The target is a NUDIX hydrolase from Phyllobacteriaceae.

Target sequence: MRKKKAKVFAKKGKTLRQVGALPYRIGPDGDIEVMLVTSRRKGRFILPKGWKMKGKTKPAAAAQEATEEAGVIGAPPESSVGRYRYQKRLGSVKAAIFVTIFPICVQRQLSKWPEQRERKRVWVKPSKAVTLIDEPGLAGLVADARCDGFRLGGAATNGTGEGKRASRA

Starting binder, a minibinder and the first reference: EEDDEDDPATRRRLRRQIKRAIRILKRLGKEFKRLGLDDLAAQLKYVKSDDDAWKEMSVENLRLVLRNLRKKVRRFRRELRKAQ

In silico complex, binder last:
Amino acid sequence: MRKKKAKVFAKKGKTLRQVGALPYRIGPDGDIEVMLVTSRRKGRFILPKGWKMKGKTKPAAAAQEATEEAGVIGAPPESSVGRYRYQKRLGSVKAAIFVTIFPICVQRQLSKWPEQRERKRVWVKPSKAVTLIDEPGLAGLVADARCDGFRLGGAATNGTGEGKRASRA
Amino acid sequence: EEDDEDDPATRRRLRRQIKRAIRILKRLGKEFKRLGLDDLAAQLKYVKSDDDAWKEMSVENLRLVLRNLRKKVRRFRRELRKAQ
Repeated sequence: MRKKKAKVFAKKGKTLRQVGALPYRIGPDGDIEVMLVTSRRKGRFILPKGWKMKGKTKPAAAAQEATEEAGVIGAPPESSVGRYRYQKRLGSVKAAIFVTIFPICVQRQLSKWPEQRERKRVWVKPSKAVTLIDEPGLAGLVADARCDGFRLGGAATNGTGEGKRASRA
Repeated sequence: EEDDEDDPATRRRLRRQIKRAIRILKRLGKEFKRLGLDDLAAQLKYVKSDDDAWKEMSVENLRLVLRNLRKKVRRFRRELRKAQ
């Protein structure tokens, strides 16, 4: 979706949707690490994300954003780890944007990548990721996420609905 | 001999400064709660003072984290002044 279309959607009150990636790996000490990137303008810690891509599935678009913004390659699963909401200024209006996040087990990390000059990337433990992330919905999503059967950063809690009904009772 | 990445004093200083910035953010979060500023308090809800993973970061990444946290402290201090 182009920026102009997003402005039109925001002025009409339409829902804006993005896809993003939670890149993860098993670190040298055997613990899970996740990758954060900095945003282009304000340098805030976020996950790779972008607008839905025409002709791509959401997981494939998330994997492409991970490569373009973070320089990592991995196969996305079919299932997301969840969705969060944030606000973004689009011209004169603020709009709510919903981001669906897919876990990406990183198989390769590139030394050169498309947005290398605009973004920094850093591997961190999930407990540090939730401290660094500005958006509370994203921090909560990372705290609760499960990747490859591992709970990333939260205490033992209720199930995620995996293998159960879509909603929890 | 290694450069800044292996200098123990530099790494200790950066981690100490990061811990201080986090402590300030936690205090700001408590103040926003006390003032009923729920949106601002929610933005600081997940700030935690766990130090262990900071030990393993490169000096370059510690500097990036510290710069980011200091900007965040300045931003939320400004928000507190606006609310008072």

Every structure and every binding verdict here comes out of computation; none has been measured in a laboratory.

Q: Categorise K48L, D50S, A53Y and R75D, made together on the reference: affinity-enhancing, affinity-reducing or affinity-neutral?

A: Affinity-reducing, by a large predicted margin, so the reference stays as it is. In the reference, three of these residues sit in a binder loop: K48 gives a backbone hydrogen bond to the target's T131, D50 pairs its charge with the target's K128, and A53 rests on that same lysine. R75, on helix 3, forms a salt bridge with the target's D134. The model cannot place the variant reliably, so there are no new contacts to read. A likely factor is charge: D50S gives up a negative charge facing a lysine, and R75D sets acid against acid.

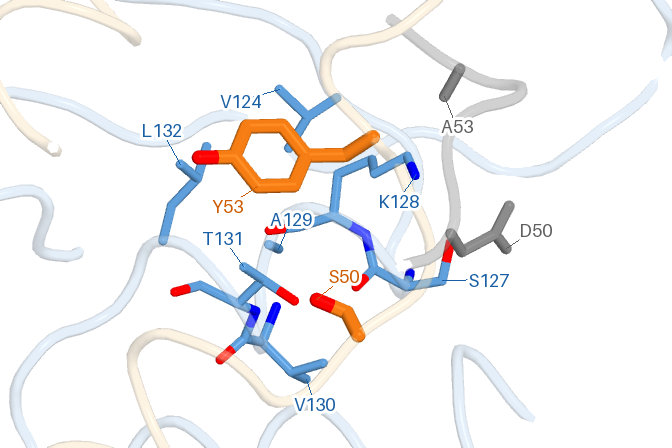
Old side chains in gray, new ones in orange and target residues in blue: A53Y and D50S, laid onto the earlier design's pose, near V124, S127, K128, A129, V130, T131 and L132. In every panel, a dashed line is a polar contact in that particular model; only those that persist from model to model count as bonds in the text.

Q: Should E1D plus K48Q be considered a gain-of-binding variant?

A: Yes, it is predicted to gain binding, and both mutations enter the new reference. E1 lies in the loose start of the chain and has no steady target contact, before or after. At loop position 48, the backbone hydrogen bond to the target's T131 survives the change from lysine to glutamine. That makes sense, since the bond belongs to the backbone and not the side chain. The contacts listed are the same either way, so they don't explain the gain.

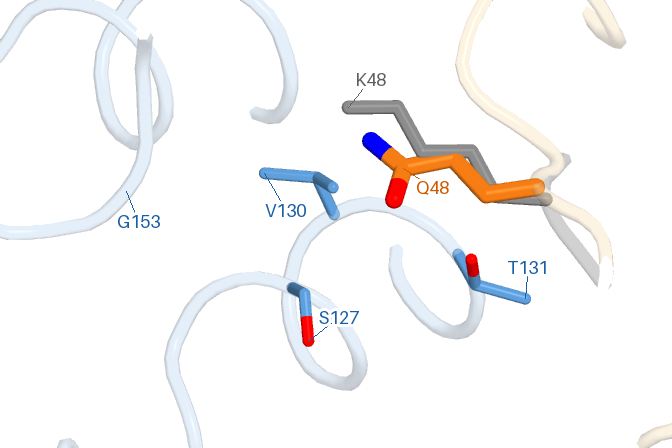
K48Q beside the target's S127, V130, T131 and G153.

Q: Does the pair K45N and A53G reduce the binder's affinity for the target?

A: No, predicted affinity seems steady, and the reference is kept without either mutation. K45, in the loop, has no steady contact with the target, and neither does N45. A53 rests on the target's K128, while G53, with no side chain beyond a hydrogen, only grazes it. The likely reading is that alanine's one methyl group contributes little here.

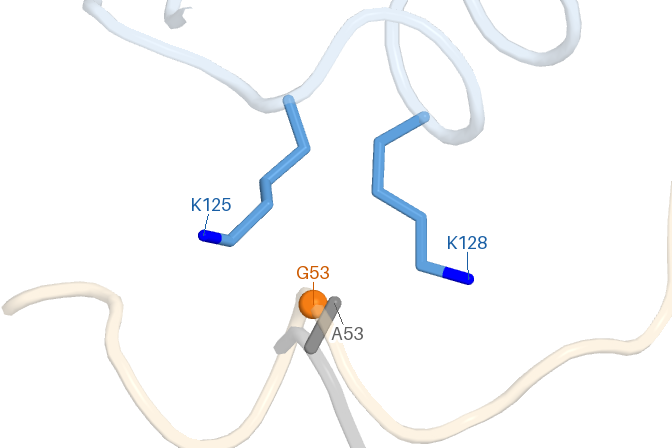
A53G beside the target's K125 and K128.

Q: Imagine a version of this binder that differs from the reference only by Y46L and Q48E. How would its affinity for the target compare?

A: Much lower predicted affinity than the reference, which stands. Y46 is a loop residue whose side chain lies against the target's V130, A139 and G140. L46 leaves all three and touches T131 instead. At position 48, the backbone hydrogen bond to T131 disappears, and E48 just brushes K128; D50 picks up a backbone hydrogen bond to K128. Leucine has no aromatic ring to cover the old surface, which may be part of the trouble, but the two mutations are not separated here.

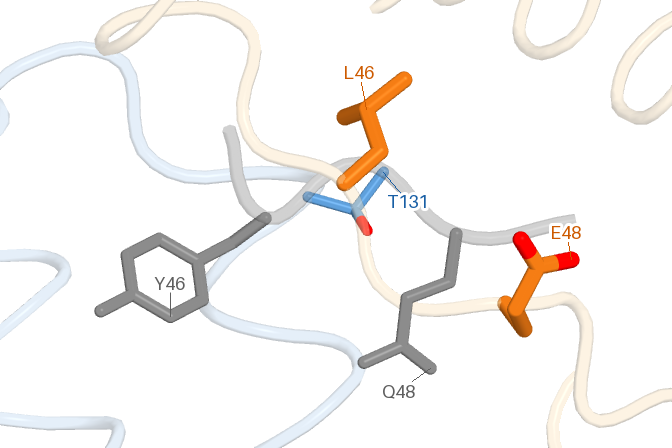
Y46L and Q48E beside the target's T131, with the old binder laid onto the new pose.

Q: Evaluate A42E, D50N, D51E and V65I as a set: better binder, worse binder or equivalent?

A: Worse binder, and far worse by prediction; the reference does not change. A42, on helix 2, lightly touches the target's P136. D50 holds a salt bridge with K128, D51 has no steady contact, and V65, on helix 3, sits against L132. The variant's position is too uncertain to compare contacts. D50N is a natural suspect, because asparagine is close to aspartate in size but has no charge to offer K128. Still, four mutations moved at once.

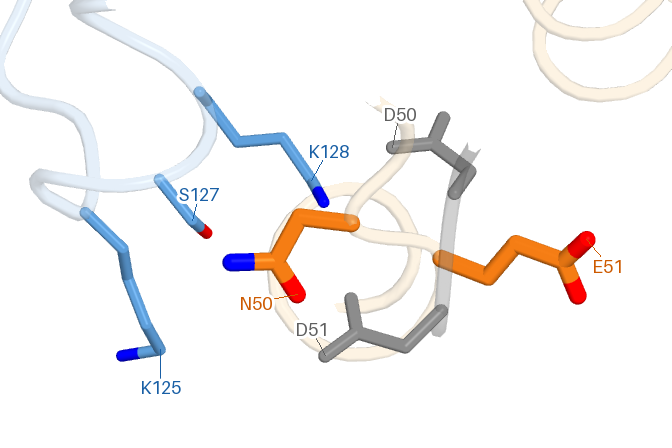
D50N and D51E, laid onto the earlier design's pose, near the target's K125, S127 and K128.

Q: Does the combination E56Y, N61Y, N68A and R75Y cost us anything in binding to the target?

A: Yes, a large loss of binding is predicted, and none of the four is kept. E56, in the loop, has no steady contact. The other three are on helix 3: N61 lies against the target's V122, N68 uses its side chain to hydrogen-bond the backbone of G43 and also covers F45, and R75 forms a salt bridge with D134. No dependable pose emerges for the variant. The set probably suffers from lost polar partners, as alanine cannot make N68's hydrogen bond and tyrosine cannot make R75's salt bridge.

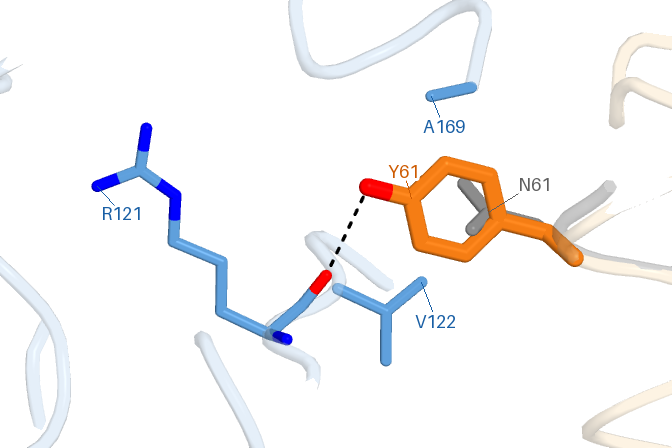
N61Y beside the target's R121, V122 and A169.

Q: Categorise E60L with K71I: affinity-enhancing, affinity-reducing or affinity-neutral?

A: Affinity-reducing, with a large predicted drop, so the reference holds its place. Both residues are on helix 3 and both sit at the margin of the interface, E60 grazing the target's K120 and K71 grazing K42. Leucine and isoleucine lose even those light touches. Contacts this slight don't account for so large a fall, and the cause stays open.

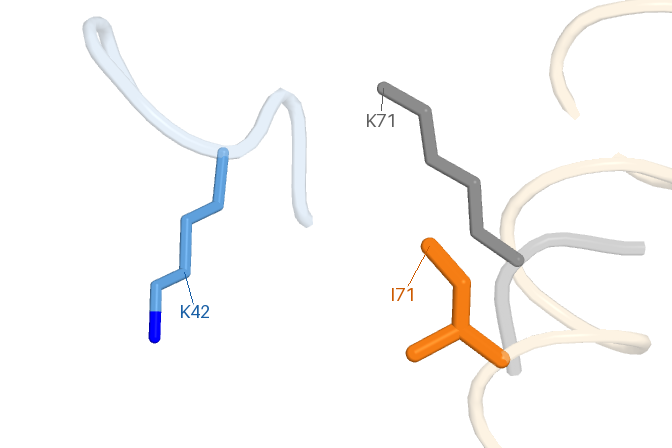
K71I beside the target's K42.

Q: Should Y46V plus E56L be considered a gain-of-binding variant?

A: No, it is predicted to lose binding, and heavily; the reference carries on unchanged. Y46 again starts out against the target's V130, A139 and G140, while E56, in the same loop, has no steady partner. The new design gives no trustworthy pose. Valine is much smaller than tyrosine and has no ring, so it probably cannot fill the same space, though E56L came along with it.

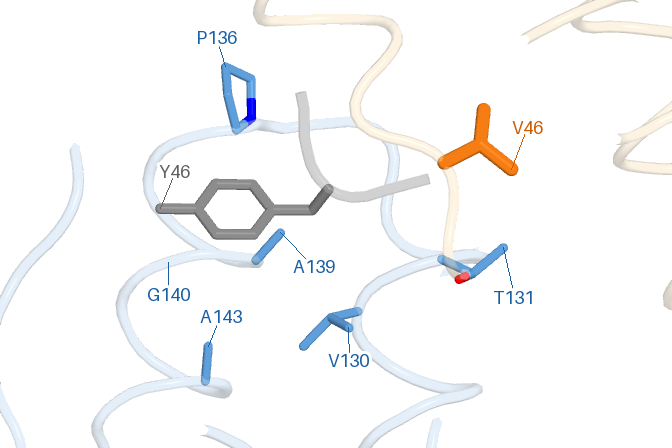
Y46V, laid onto the earlier design's pose, near the target's V130, T131, P136, A139, G140 and A143.

Q: Does the set Y46I, D51E, A53L and L64A reduce the binder's affinity for the target?

A: Yes, predicted affinity seems to decrease sharply, and the reference remains. Y46 covers V130, A139 and G140 of the target, A53 rests on K128, and D51 touches nothing steadily. L64, on helix 3, lies against T38, F45 and K120. The variant's placement is unsettled, so its contacts can't be judged. Two greasy contact residues have shrunk or lost their ring, which plausibly weakens the fit, but the blame can't be divided.

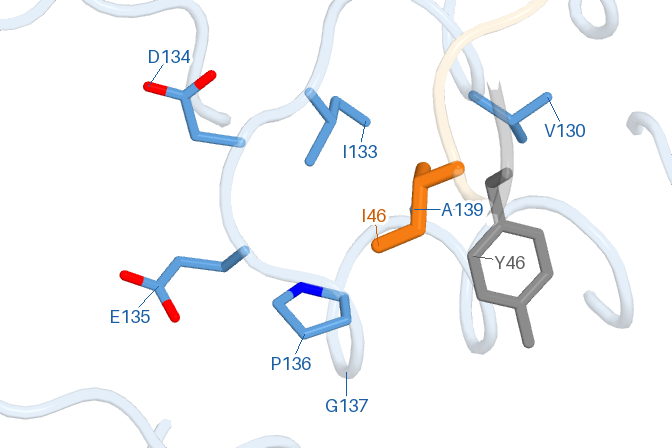
Y46I, laid onto the earlier design's pose, near the target's V130, I133, D134, E135, P136, G137 and A139.

Q: Imagine a design that differs from the reference only by A53G and V59A. How would its affinity for the target compare?

A: Higher predicted affinity than the reference, so both mutations are carried forward. In the loop, G53 once more only grazes the target's K128, where A53 had rested on it. V59, on helix 3, has no steady target contact, and A59 has none either. A53G looked neutral when paired with K45N, so it isn't an obvious source of the gain, and the contacts do not explain it.

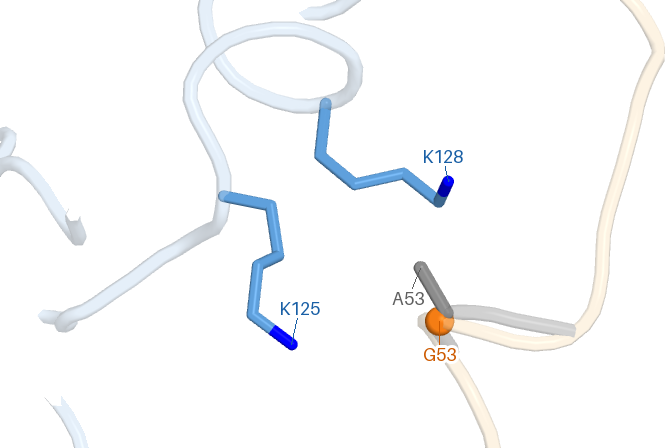
A53G beside the target's K125 and K128.

Q: Evaluate E56M with R75S: better binder, worse binder or equivalent?

A: Worse binder, by a wide predicted margin, and the reference is retained. E56, in the loop, sits near the target's E33, an unfavorable pairing of like charges that M56 removes. R75, on helix 3, is close to R44, another like charge, but it also forms a salt bridge with D134. S75 has no steady contact. Elsewhere M57 gains contact with V124 and K72 with D134. The lost salt bridge is the likelier culprit, since serine is short and uncharged.

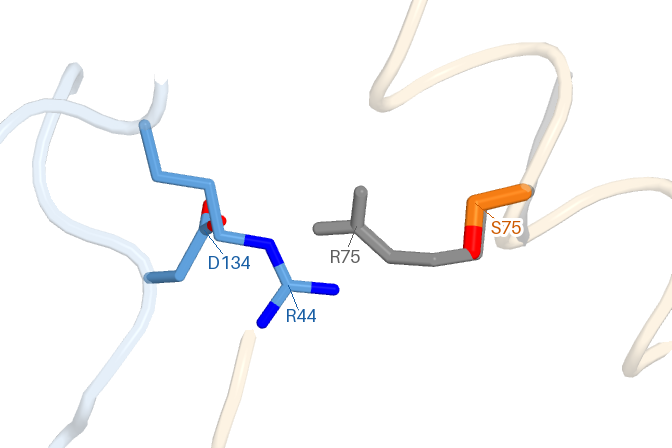
R75S beside the target's R44 and D134.

Q: Does making A42L and Q48E together cost us anything in binding to the target?

A: No cost; predicted binding holds about level, and the reference continues without them. On helix 2, A42 barely reaches the target's P136, while the larger L42 sits firmly against it. In the loop, E48 keeps the backbone hydrogen bond to T131 that Q48 made. With that bond intact, the side chain at 48 seems to matter little. The added contact with P136 brings no visible benefit.

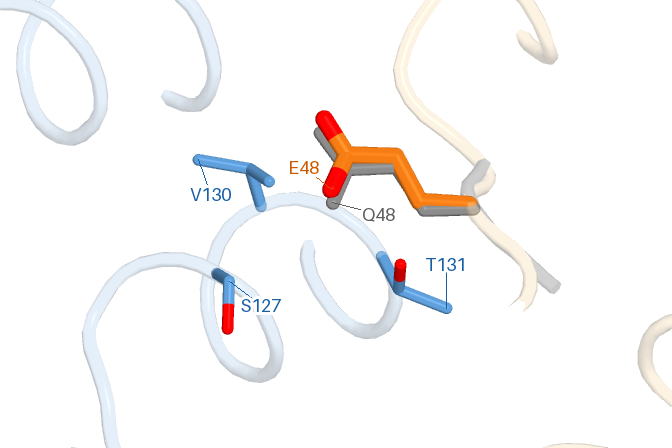
Q48E beside the target's S127, V130 and T131.

Q: Categorise N61L and R75N, taken together: affinity-enhancing, affinity-reducing or affinity-neutral?

A: Affinity-reducing, and strongly so in the prediction; the reference is untouched. Both positions are on helix 3. L61 still lies against the target's V122, just as N61 did. N75, however, has no steady contact, so the salt bridge from R75 to D134 is gone. Q48 gains contact with S127 and E60 a salt bridge with K120, yet neither rescues the design. The uncharged asparagine at 75 is the more probable weak point.

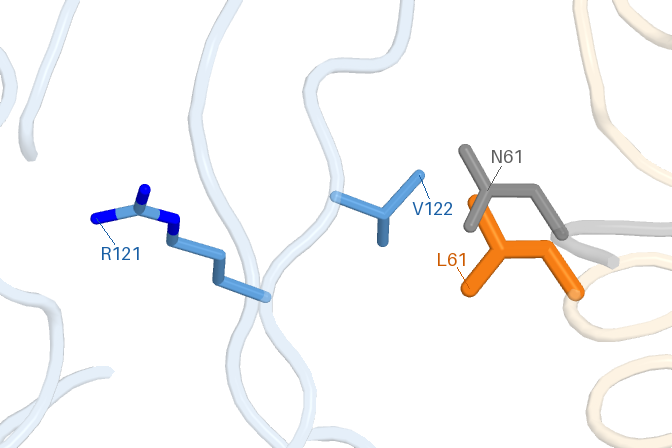
N61L beside the target's R121 and V122.

Q: Should D4E, D7S, V65I and K72R, combined, be considered a gain-of-binding variant?

A: Yes, it is predicted to gain binding, and all four join the reference. D4 and D7, near the start of the chain, have no steady contact before or after. On helix 3, I65 keeps V65's place against the target's F45 and L132. K72 had a salt bridge with D134; R72 keeps it and adds a side-chain hydrogen bond to the backbone of T131. Y46 also gains P136, while L64 loses T38. Arginine can form more hydrogen bonds than lysine, which may help, but no single mutation can claim the gain.

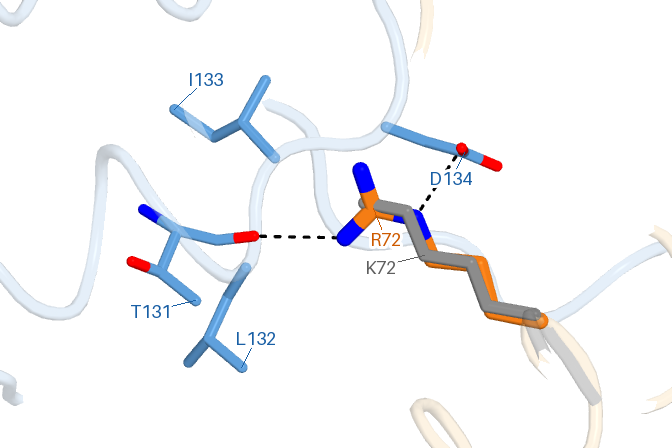
K72R beside the target's T131, L132, I133 and D134.

Q: Does the set Y46F, D50Q, L64S and K71D reduce the binder's affinity for the target?

A: Yes, predicted affinity seems to fall a long way, so the reference stays put. F46 keeps V130, A139 and G140 of the target, adds A143 and loses P136. D50 had a salt bridge with K128 and a hydrogen bond to S127; Q50 keeps only contact with K128, including a backbone hydrogen bond. On helix 3, S64 barely reaches F45 and K120, which L64 had covered, and position 71 swaps a light touch on K42 for one on R44. Losing a charge at 50 and a greasy side chain at 64 probably outweighs the small gains elsewhere.

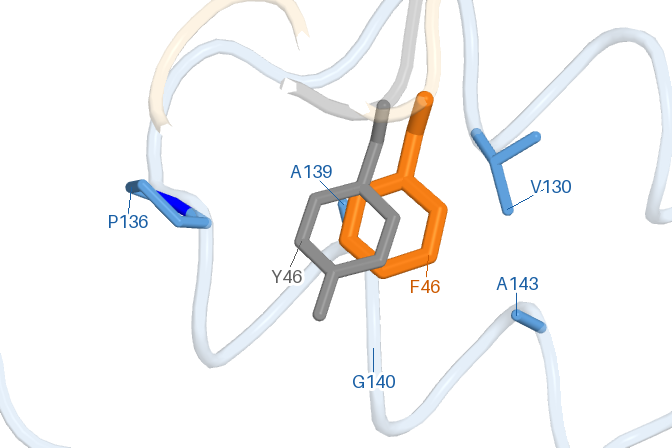
Y46F beside the target's V130, P136, A139, G140 and A143.

Q: Imagine a binder that differs from the reference only by Y46F, Q48G, K71V and R75Y. How would its affinity for the target compare?

A: Far lower predicted affinity than the reference, which is kept. F46 again exchanges the target's P136 for A143, and G48 preserves the backbone hydrogen bond to T131. K71's faint touch on K42 vanishes. On helix 3, Y75 makes no steady contact, and R72 loses its salt bridge with D134 as well. With both arginines detached from D134, lost charge pairing is a reasonable explanation, though not a proven one.

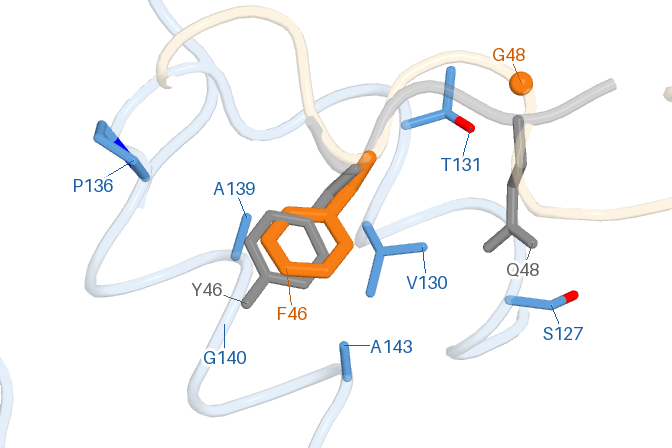
Y46F and Q48G beside the target's S127, V130, T131, P136, A139, G140 and A143.

Q: Evaluate M57S, N61E, L64D and I65W in one design: better binder, worse binder or equivalent?

A: Worse binder, with a large predicted loss, and the reference is unaltered. M57, in the loop, lies against the target's V124. The other three are on helix 3, with N61 against V122, L64 against F45 and K120, and I65 against F45 and L132. The variant has no pose worth trusting. Polar or charged side chains replace greasy ones at 57 and 64, and bulky tryptophan arrives at 65, so a poorer fit to this largely hydrophobic patch is likely.

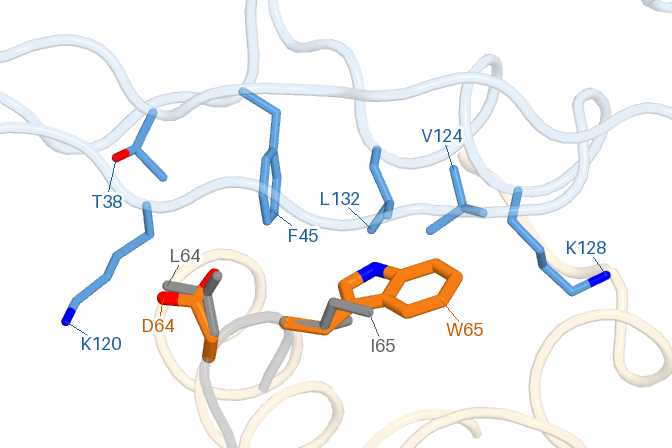
I65W and L64D, laid onto the earlier design's pose, near the target's T38, F45, K120, V124, K128 and L132.

Q: Does D50E together with L64Q cost us anything in binding to the target?

A: Yes, binding is predicted to drop severely, and the reference is not replaced. D50 hydrogen-bonds S127 and pairs with K128 on the target; L64 covers F45 and K120. The model finds no firm placement for the variant. E50 keeps the negative charge but is longer, and Q64 is polar where leucine was greasy. Either could hurt, and this design can't say which.

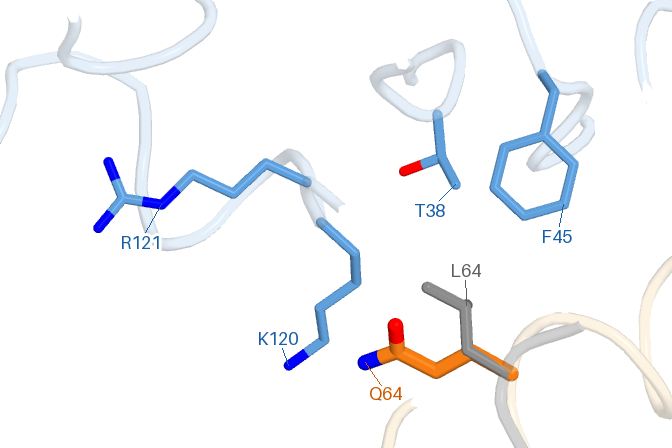
L64Q, laid onto the earlier design's pose, near the target's T38, F45, K120 and R121.

The best design overall is therefore the last reference, carrying E1D, D4E, D7S, K48Q, A53G, V59A, V65I and K72R. It is predicted to bind far better than the starting binder.

Final sequence: DEDEEDSPATRRRLRRQIKRAIRILKRLGKEFKRLGLDDLAAQLKYVQSDDDGWKEMSAENLRLILRNLRKRVRRFRRELRKAQ

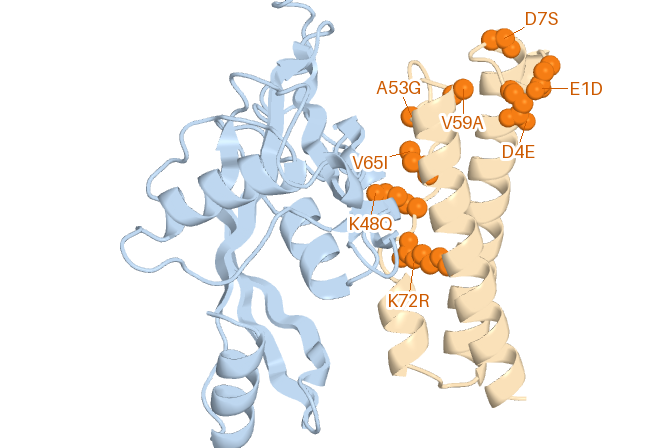
The whole final complex, with the target in pale blue, the binder in pale orange and the side chains that differ from the start as orange spheres.

Q: So what does this target want from a binder?

A: The predictions favor a tyrosine at 46, lying against V130, P136, A139 and G140. Leucine, valine, isoleucine and phenylalanine there all appear in losing designs, though never alone. They favor aspartate at 50, facing K128; serine, asparagine, glutamine and even glutamate all came with losses. Position 48 mainly supplies its backbone to T131, so its side chain looks fairly free. Position 53 does well small.

On helix 3, keep a greasy leucine at 64 and valine or isoleucine at 65, against F45 and L132. Keep N68 for the backbone of G43, and a positive charge at 72 and 75 for D134. Every replacement of R75 sits in a losing design, despite R44 nearby. Avoid polar or acidic side chains at 64 and lost charges at 50 and 75. Be wary at 71 too, where every change tried came with a loss that its faint contacts don't explain. Most of these mutations were tested in company, so treat each lesson as a strong hint, not a settled rule.